Researcher: How does an antibody grip a largely helical surface where acidic and basic side chains sit among serines and exposed hydrophobic groups? Polar atoms that give up water need new partners, while nonpolar patches need close cover. The target is an ASCH domain-containing protein from Vulcanisaeta.

Its sequence is: MSLKPQFADEVLTGQKKCEVKIFMGTISKGSIVLVYYSSPVRLVRGYFIAGDSIIVRPSELMSILSDRCRDMPRNNMNYVITKYLRSKKRILILDITNPTILPKAITITITQLN

The starting antibody Fv is: VH: QVQLQQSDAELVKPGASVKISCKASGYTFTDLTMHWAKQKPEQGLEWIGYIDPEDGETKYNEKFKGKATLTADKSSSTAYMQLNSLTSEDSAVYFCKRAGSVHWGQGTTLTVSS VL: DIQMTQSPASLSVSVGETVTITCRASENLDEFLAWYQQKQGKSPQLLVYAVDNLLDGVPSRFSGSGSGTQYSLKINSLQSEDFGSYYCQHDSNRVITFGGGTRLEIK

Modelled complex:
Amino acid sequence: MSLKPQFADEVLTGQKKCEVKIFMGTISKGSIVLVYYSSPVRLVRGYFIAGDSIIVRPSELMSILSDRCRDMPRNNMNYVITKYLRSKKRILILDITNPTILPKAITITITQLN
Amino acid sequence: QVQLQQSDAELVKPGASVKISCKASGYTFTDLTMHWAKQKPEQGLEWIGYIDPEDGETKYNEKFKGKATLTADKSSSTAYMQLNSLTSEDSAVYFCKRAGSVHWGQGTTLTVSS
Amino acid sequence: DIQMTQSPASLSVSVGETVTITCRASENLDEFLAWYQQKQGKSPQLLVYAVDNLLDGVPSRFSGSGSGTQYSLKINSLQSEDFGSYYCQHDSNRVITFGGGTRLEIK
């Protein structure tokens, strides 16, 4: 999972309890999700365990964020709302559990991604 | 398809108690809170409170503490609201509403008459 | 606790007129503001979410606007099916707040 550095920090420090993405398929509860810090950092610094997920429409997003993602940092909440409210696509909301910072960050190259 | 089906209208005497049900289908019942609202004839909507069906957490509007008790039964996907010590002021239509802005029950009319 | 004051409380207008309903909040709502329409004997139905986003199937004569503590619902060229009650609504940390409602009646 690739995130902007500021939002990736919120995940790994436990500030963010929910992750919001365009629905591209389910993520199984209990899966290990690697957190890749996007440009300029470009490192995997940690992971979390996928919790429960829900698929929602944009018309429900704000109410469901208020219900399920109460502790989401305000800057992240505003970013998510701005990004997804005008989407015509379904949205995945995923619970974040057991965020863990790796003792050593991992550099990813294009060959490792393939 | 999400549906919230409420129990039938009730006619009761002052001092009695009543338990109104809201049966949920078309989604995972424990994923989202269930809210209740009161509407007296030709008056506005008042939020009563919520229940989280996953862990039983409740929160009440201060006005309804001691009047309303919210419960949920995971096995039947049904939320309940009990109203105690009924008076004519409790005569209203009561709605259940799921988190997410869109889904409301059809309403349950309560008439408290001597 | 957030207070929301909706105005007017009632309005008598003719078909074809333009109506503006206002919702004022005691604090910044961060655009967590929705509008509902309710017909007599029915449950409320969502019209507008996140201030200015119309739910699919809502006529374009409805529009929402506002920010911070003040929000409005506008109905251009009122139709006979638009009569009923209107509510603004805010969600925050599982707490729901409704405006006092606006009853829209035919003149």

Modeller: All structures and binding effects here are computed predictions, with no experimental measurements behind them. H: and L: mark the antibody's heavy and light chains, target residues have no prefix, and numbering is sequential along each chain. Each candidate is built on and compared with the reference, the best design so far.

Researcher: What happens with L:aspartate 91 to asparagine and L:arginine 94 to tryptophan, both in CDR-L3?

Modeller: L:Asp91 hydrogen-bonds to Ser63. L:Arg94 forms a salt bridge with Asp67, bonds through its backbone to Ser66 and lies against Arg70. Computed binding goes down sharply. No reliable placement of the antibody emerges, perhaps because tryptophan cannot replace the charge pairing.

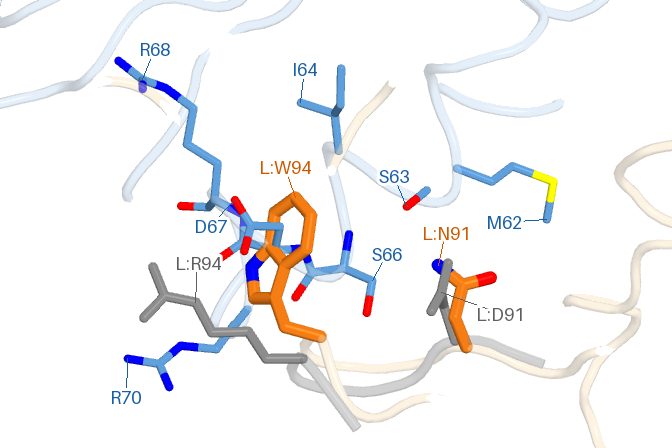
L:Asp91 to asparagine and L:Arg94 to tryptophan, with old side chains gray, new ones orange, and target residues including Ser63, Asp67 and Arg70 blue. Here and below, any dashes link polar atoms that lie close in one sampled model; the discussion ignores those that don't recur across predictions.

Researcher: And H:threonine 33 to alanine with H:valine 102 to leucine?

Modeller: H:Thr33 in CDR-H1 hydrogen-bonds to Asp67, and H:Val102 in CDR-H3 rests against Glu60. Predicted affinity is much lower, and the complex is uncertain. Losing the hydroxyl or crowding Glu60 could be responsible.

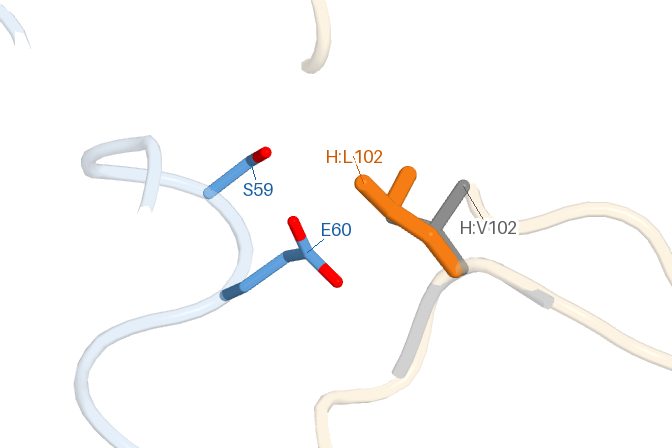
H:Val102 to leucine, beside Ser59 and Glu60.

Researcher: What about H:glutamate 57 to arginine with L:arginine 94 to glutamine?

Modeller: H:Glu57 in CDR-H2 pairs with Arg70, as L:Arg94 does with Asp67. Computed binding goes down steeply, leaving no dependable structure. Both salt bridges are presumably lost, and the new arginine may repel Arg70.

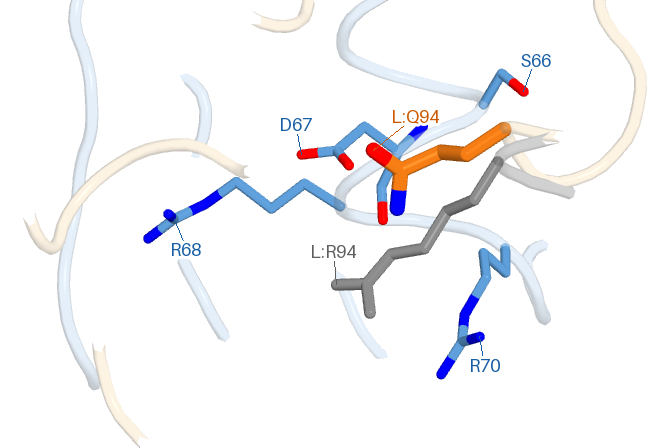
L:Arg94 to glutamine, near Asp67 and Arg70.

Researcher: In CDR-L1, how do L:asparagine 28 to aspartate and L:phenylalanine 32 to tyrosine fare?

Modeller: L:Asn28 has no stable contact, while L:Phe32 nestles against Met62, Met77 and Ile81. Predicted affinity is far lower. The new contacts are unclear. A hydroxyl may be costly in that hydrophobic patch, though the added charge could also matter.

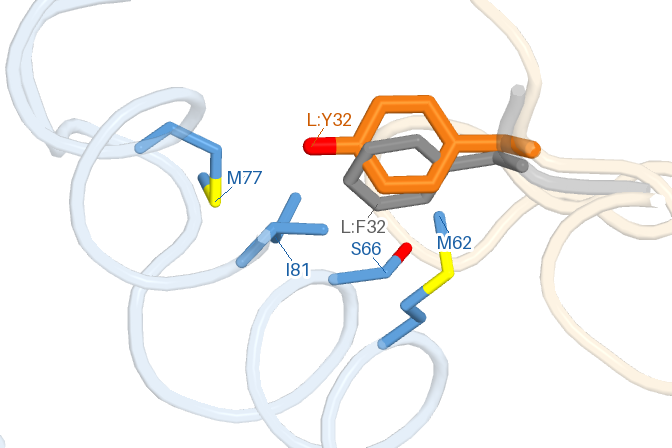
L:Phe32 to tyrosine, among Met62, Met77 and Ile81.

Researcher: Take H:threonine 33 to glutamine with L:arginine 94 to serine.

Modeller: Both original residues hold Asp67, one from each chain. Computed binding goes down a long way, with no settled arrangement. Glutamine may be too long to reproduce threonine's bond, and serine lacks arginine's reach and charge.

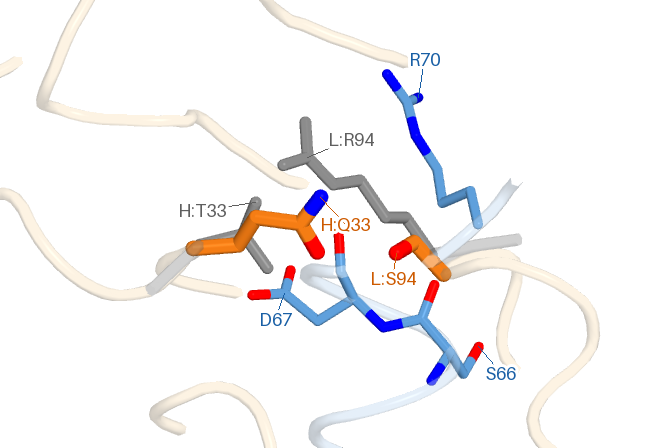
H:Thr33 to glutamine and L:Arg94 to serine, around Ser66, Asp67 and Arg70.

Researcher: What of H:arginine 98 to histidine and H:alanine 99 to lysine, in CDR-H3?

Modeller: H:Arg98 makes a salt bridge with Glu60, and H:Ala99 sits against Asp67. The pair gives much lower predicted affinity and no trustworthy geometry. Lysine could complement Asp67 in charge, but may not fit where a methyl group sits.

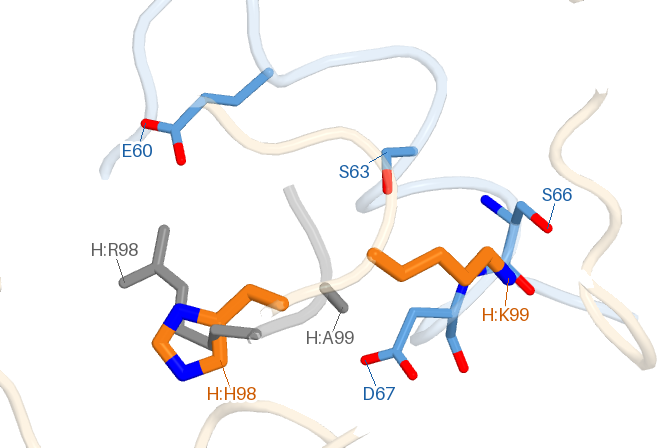
H:Arg98 to histidine and H:Ala99 to lysine, near Glu60 and Asp67.

Researcher: What does H:threonine 33 to valine do alone?

Modeller: Threonine touches Asp67 and bonds to it through both backbone and side chain. Computed binding goes down heavily, and the docking becomes uncertain. Valine is nearly the same shape, with a methyl replacing the hydroxyl, so the hydroxyl's bond to Asp67 is probably important.

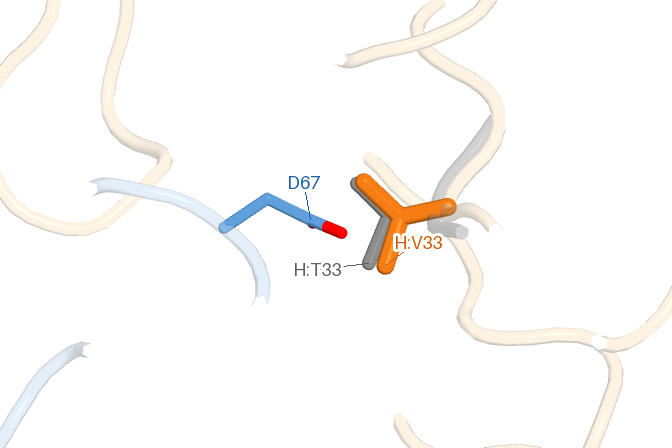
H:Thr33 to valine, beside Asp67.

Researcher: And H:alanine 99 to glutamine with L:serine 92 to asparagine?

Modeller: H:Ala99 touches Asp67, and the L:Ser92 backbone bonds to Ser66. Predicted affinity is far lower, without a clear binding mode. Space around H:Ala99 may again be limiting, although neither mutation is isolated.

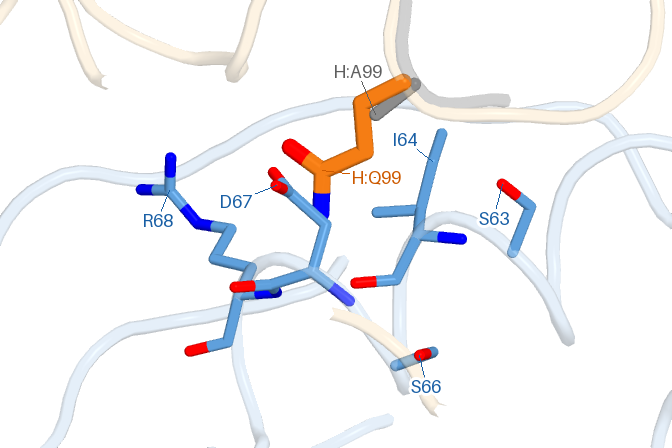
H:Ala99 to glutamine, near Ser63, Ile64 and Asp67.

Researcher: How about H:serine 101 to proline with L:asparagine 53 to glutamine?

Modeller: H:Ser101 only grazes Ser59 and Ser63, and L:Asn53 in CDR-L2 brushes Leu85 and Arg86. Computed binding goes down markedly, and no convincing complex forms. Such faint contacts explain little, but proline might distort CDR-H3, where the neighbouring H:Gly100 backbone bonds to Ser63.

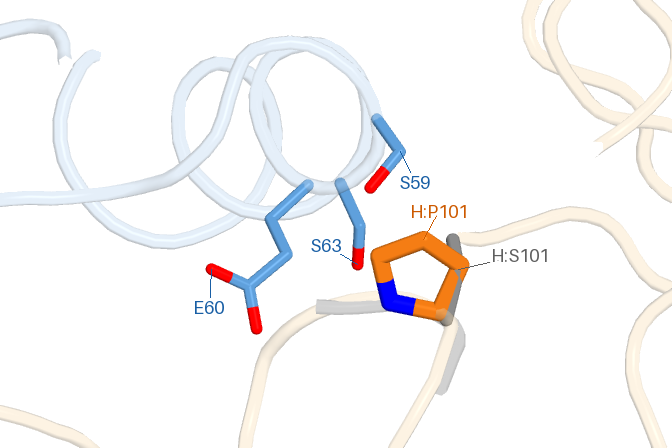
H:Ser101 to proline, with Ser59, Glu60 and Ser63.

Researcher: What follows from L:aspartate 30 to methionine with L:arginine 94 to tryptophan?

Modeller: These residues form salt bridges with Arg74 and Asp67, respectively. Predicted affinity is much lower. The interface is unresolved, but large neutral replacements plausibly leave those target charges poorly compensated.

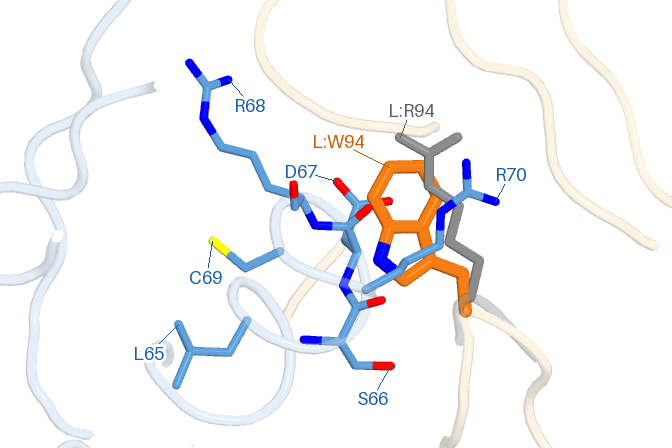
L:Arg94 to tryptophan, near Ser66, Asp67 and Arg70.

Researcher: And L:asparagine 93 to serine with L:arginine 94 to isoleucine?

Modeller: Both originals touch Arg70 and bond to Ser66 through their backbones. Computed binding goes down greatly, with no reliable fit. Isoleucine cannot pair with Asp67, and either mutation might shift the backbone that meets Ser66.

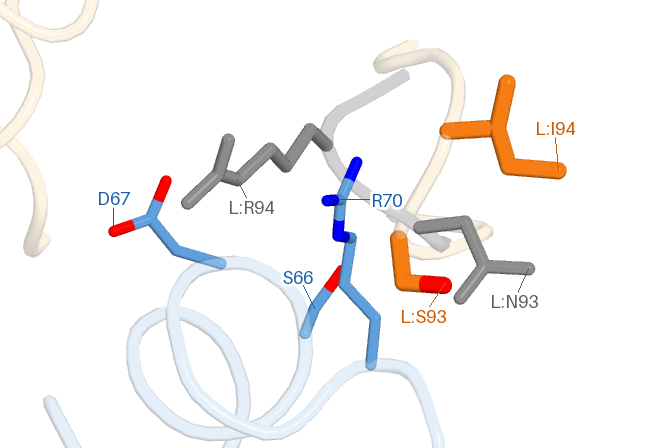
L:Asn93 to serine and L:Arg94 to isoleucine, beside Ser66, Asp67 and Arg70.

Researcher: What about H:phenylalanine 29 to serine with L:aspartate 52 to glutamine?

Modeller: H:Phe29 in CDR-H1 has no lasting target contact, and L:Asp52 in CDR-L2 skims Arg86. Predicted affinity is higher, and this candidate becomes the reference.

The new residues touch no more than the old ones. Elsewhere, H:Val102 gains Ser59, L:Phe32 gains Leu65, and L:Asp91 switches its hydrogen bond from Ser63 to Ser66. H:Arg98 loses its salt bridge, and H:Thr33 stops packing against Asp67 but still bonds to it. The loops may settle differently, though the contacts do not reveal which mutation helps.

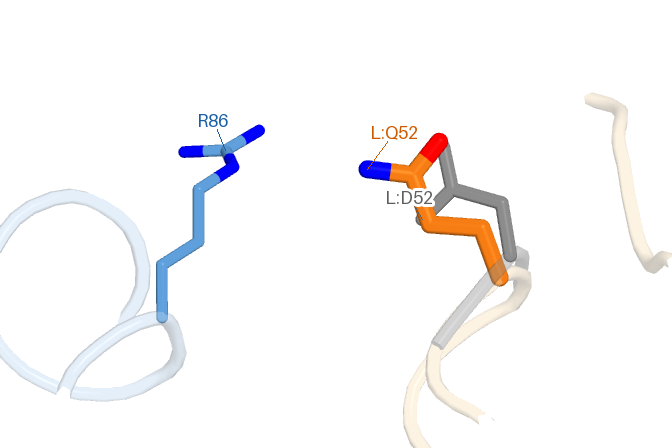
L:Asp52 to glutamine, beside Arg86.

Researcher: How do H:threonine 33 to isoleucine and L:tyrosine 49 to glutamate compare with that reference?

Modeller: H:Thr33 bonds to Asp67, while the framework residue L:Tyr49 covers Pro58, Ser59 and Leu85. Computed binding goes down sharply, and the placement is doubtful. Isoleucine lacks the hydroxyl, and glutamate puts charge against a mostly nonpolar surface, so either could hurt.

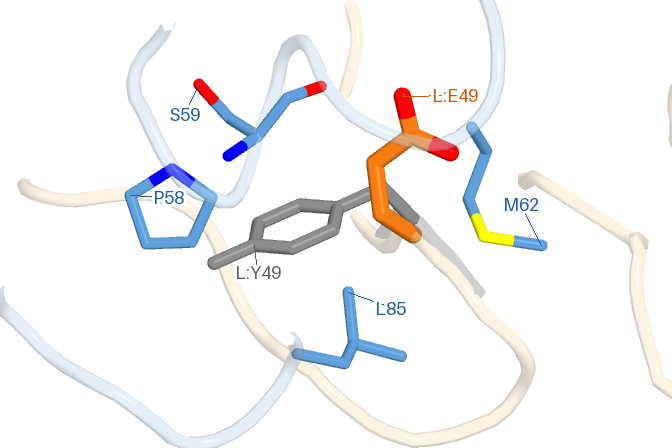
L:Tyr49 to glutamate, near Pro58, Ser59 and Leu85.

Researcher: Consider L:phenylalanine 32 to alanine with L:asparagine 93 to tyrosine.

Modeller: L:Phe32 now contacts Met62, Leu65, Met77 and Ile81, and the L:Asn93 backbone bonds to Ser66. Predicted affinity is far lower, with no well-defined complex. Alanine probably leaves the hydrophobic patch uncovered, though tyrosine's bulk may contribute.

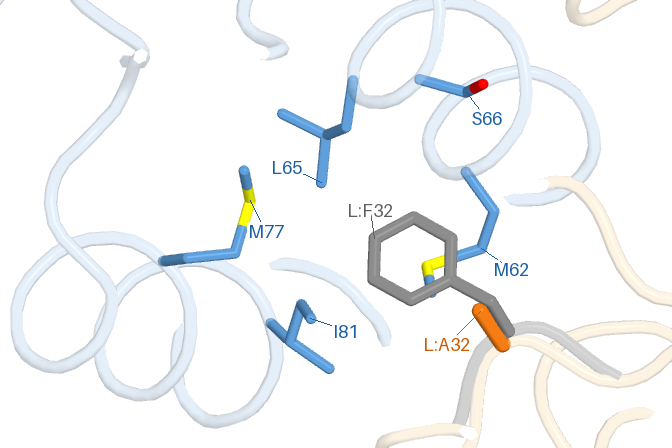
L:Phe32 to alanine, among Met62, Leu65, Met77 and Ile81.

Researcher: What does H:aspartate 31 to proline do?

Modeller: This CDR-H1 residue bonds to Arg68 through its backbone in the starting design, but has no consistent contact in the current reference. Computed binding goes up, so the mutation is carried forward. H:Pro31 lightly touches Arg68, and its neighbour H:Thr30 gains contact with Asp52. Proline may steady the loop, or removing a negative charge may ease the approach to Asp52.

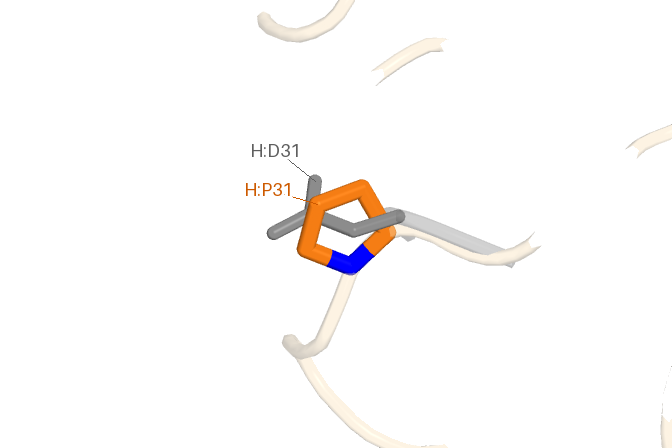
A close-up of H:Asp31 to proline.

Researcher: And L:aspartate 91 to leucine?

Modeller: In this reference, L:Asp91 bonds to Ser66 through both side chain and backbone. Predicted affinity is much lower. Leucine rests against Ser63 and Ser66 without those bonds, and the L:Ser92 backbone also loses its bond to Ser66. H:Leu32 gains Ile64 and L:Arg94 regains a salt bridge with Asp67, but these apparently cannot offset covering serines while removing their polar partners.

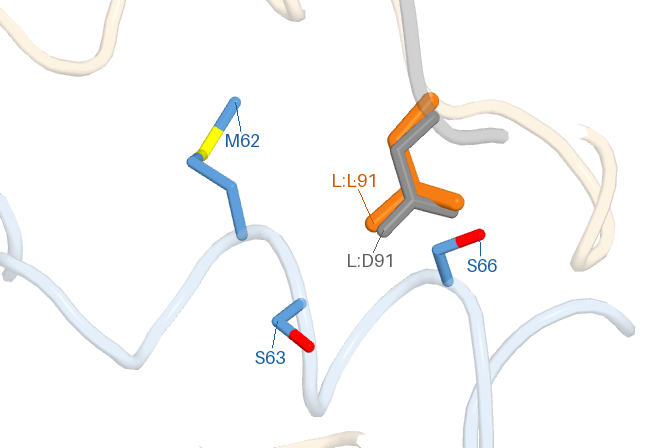
L:Asp91 to leucine, beside Met62, Ser63 and Ser66.

Researcher: What happens with H:serine 101 to lysine?

Modeller: The serine now makes only glancing contact with Glu60 and Ser63. Computed binding goes down steeply, and the new contacts cannot be assigned. Despite the nearby negative charge, this part of CDR-H3 may have no room for a long side chain.

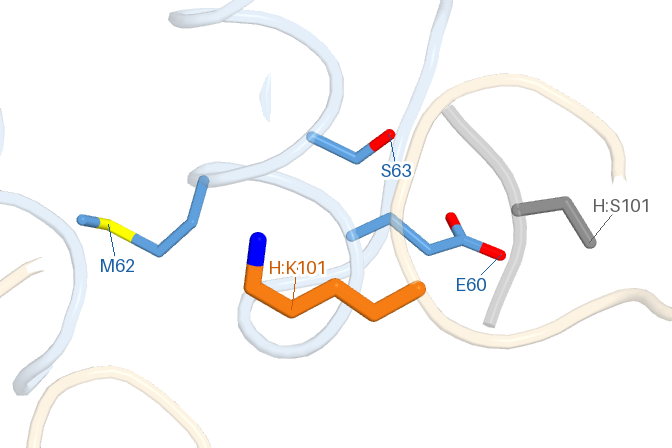
H:Ser101 to lysine, near Glu60, Met62 and Ser63.

Researcher: How about H:threonine 30 to methionine with L:glutamate 31 to tyrosine?

Modeller: H:Thr30 in CDR-H1 lies against Asp52 and Ile54, while L:Glu31 in CDR-L1 hardly reaches Met62 and Ile81. Predicted affinity is higher, and both mutations join the reference.

H:Met30 spreads over Asp52, Ser53, Ile54, Arg68 and Ile93, and L:Tyr31 covers Asn78, Ile81 and Thr82. H:Pro31 now presses against Arg68 and bonds to it through the backbone, and H:Leu32 trades Ile54 for Ile64. L:Ala50 loses Leu85, and L:Asp91 loses its backbone bond to Ser66. Broader packing on both flanks probably explains the gain, but the contributions cannot be separated.

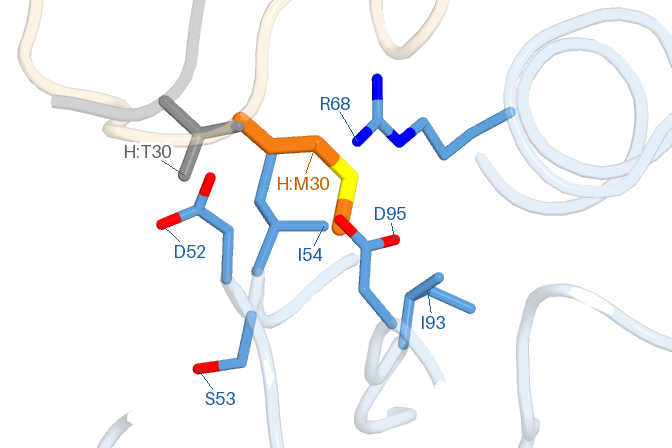
H:Thr30 to methionine, with Asp52, Ser53, Ile54, Arg68 and Ile93.

Researcher: Which design is best overall?

Modeller: That candidate, whose predicted affinity is far higher than the starting design's. It carries H:Ser29, H:Met30, H:Pro31, L:Tyr31 and L:Gln52.

Its sequence is: VH: QVQLQQSDAELVKPGASVKISCKASGYTSMPLTMHWAKQKPEQGLEWIGYIDPEDGETKYNEKFKGKATLTADKSSSTAYMQLNSLTSEDSAVYFCKRAGSVHWGQGTTLTVSS VL: DIQMTQSPASLSVSVGETVTITCRASENLDYFLAWYQQKQGKSPQLLVYAVQNLLDGVPSRFSGSGSGTQYSLKINSLQSEDFGSYYCQHDSNRVITFGGGTRLEIK

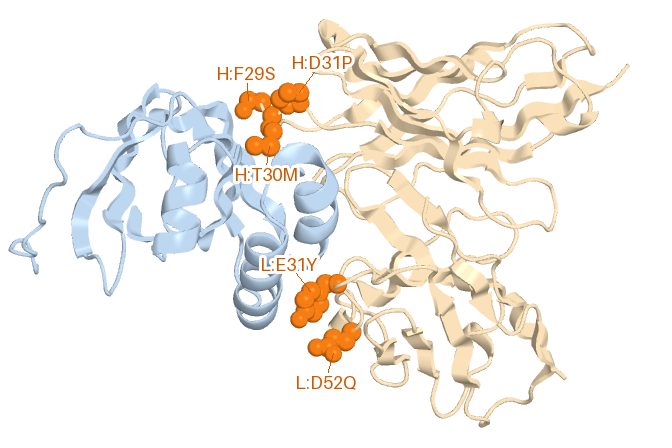
The whole complex, with the target pale blue, the antibody pale orange and side chains that differ from the start as orange spheres.

Researcher: So what does this target want from a binder?

Modeller: The predictions favor polar partners along the helix bearing Ser63, Ser66 and Asp67. Single mutations give the clearest support to a hydroxyl at H:Thr33 and a hydrogen-bonding side chain at L:Asp91. The backbones of H:Gly100, L:Asn93 and L:Arg94 complete that network. Arginine looks worth keeping at L:94, although it is never replaced alone and its salt bridge is absent from the final model. There, the charge pairs are L:Asp30 with Arg74 and H:Glu54 with Arg68.

Around this polar centre, they favor aromatic cover from L:Phe32 over the Met62 patch and L:Tyr49 over Pro58 and Leu85. On the flanks, they favor H:Pro31, and the larger side chains of H:Met30 and L:Tyr31 taken together.

They argue against nonpolar replacements for H:Thr33 or L:Asp91, and against lysine at H:101. Less certainly, because the mutations come in pairs, they discourage enlarging H:Ala99 or altering the rings of L:Phe32 and L:Tyr49. The gains in computed binding come from changing peripheral residues while keeping the central side chains.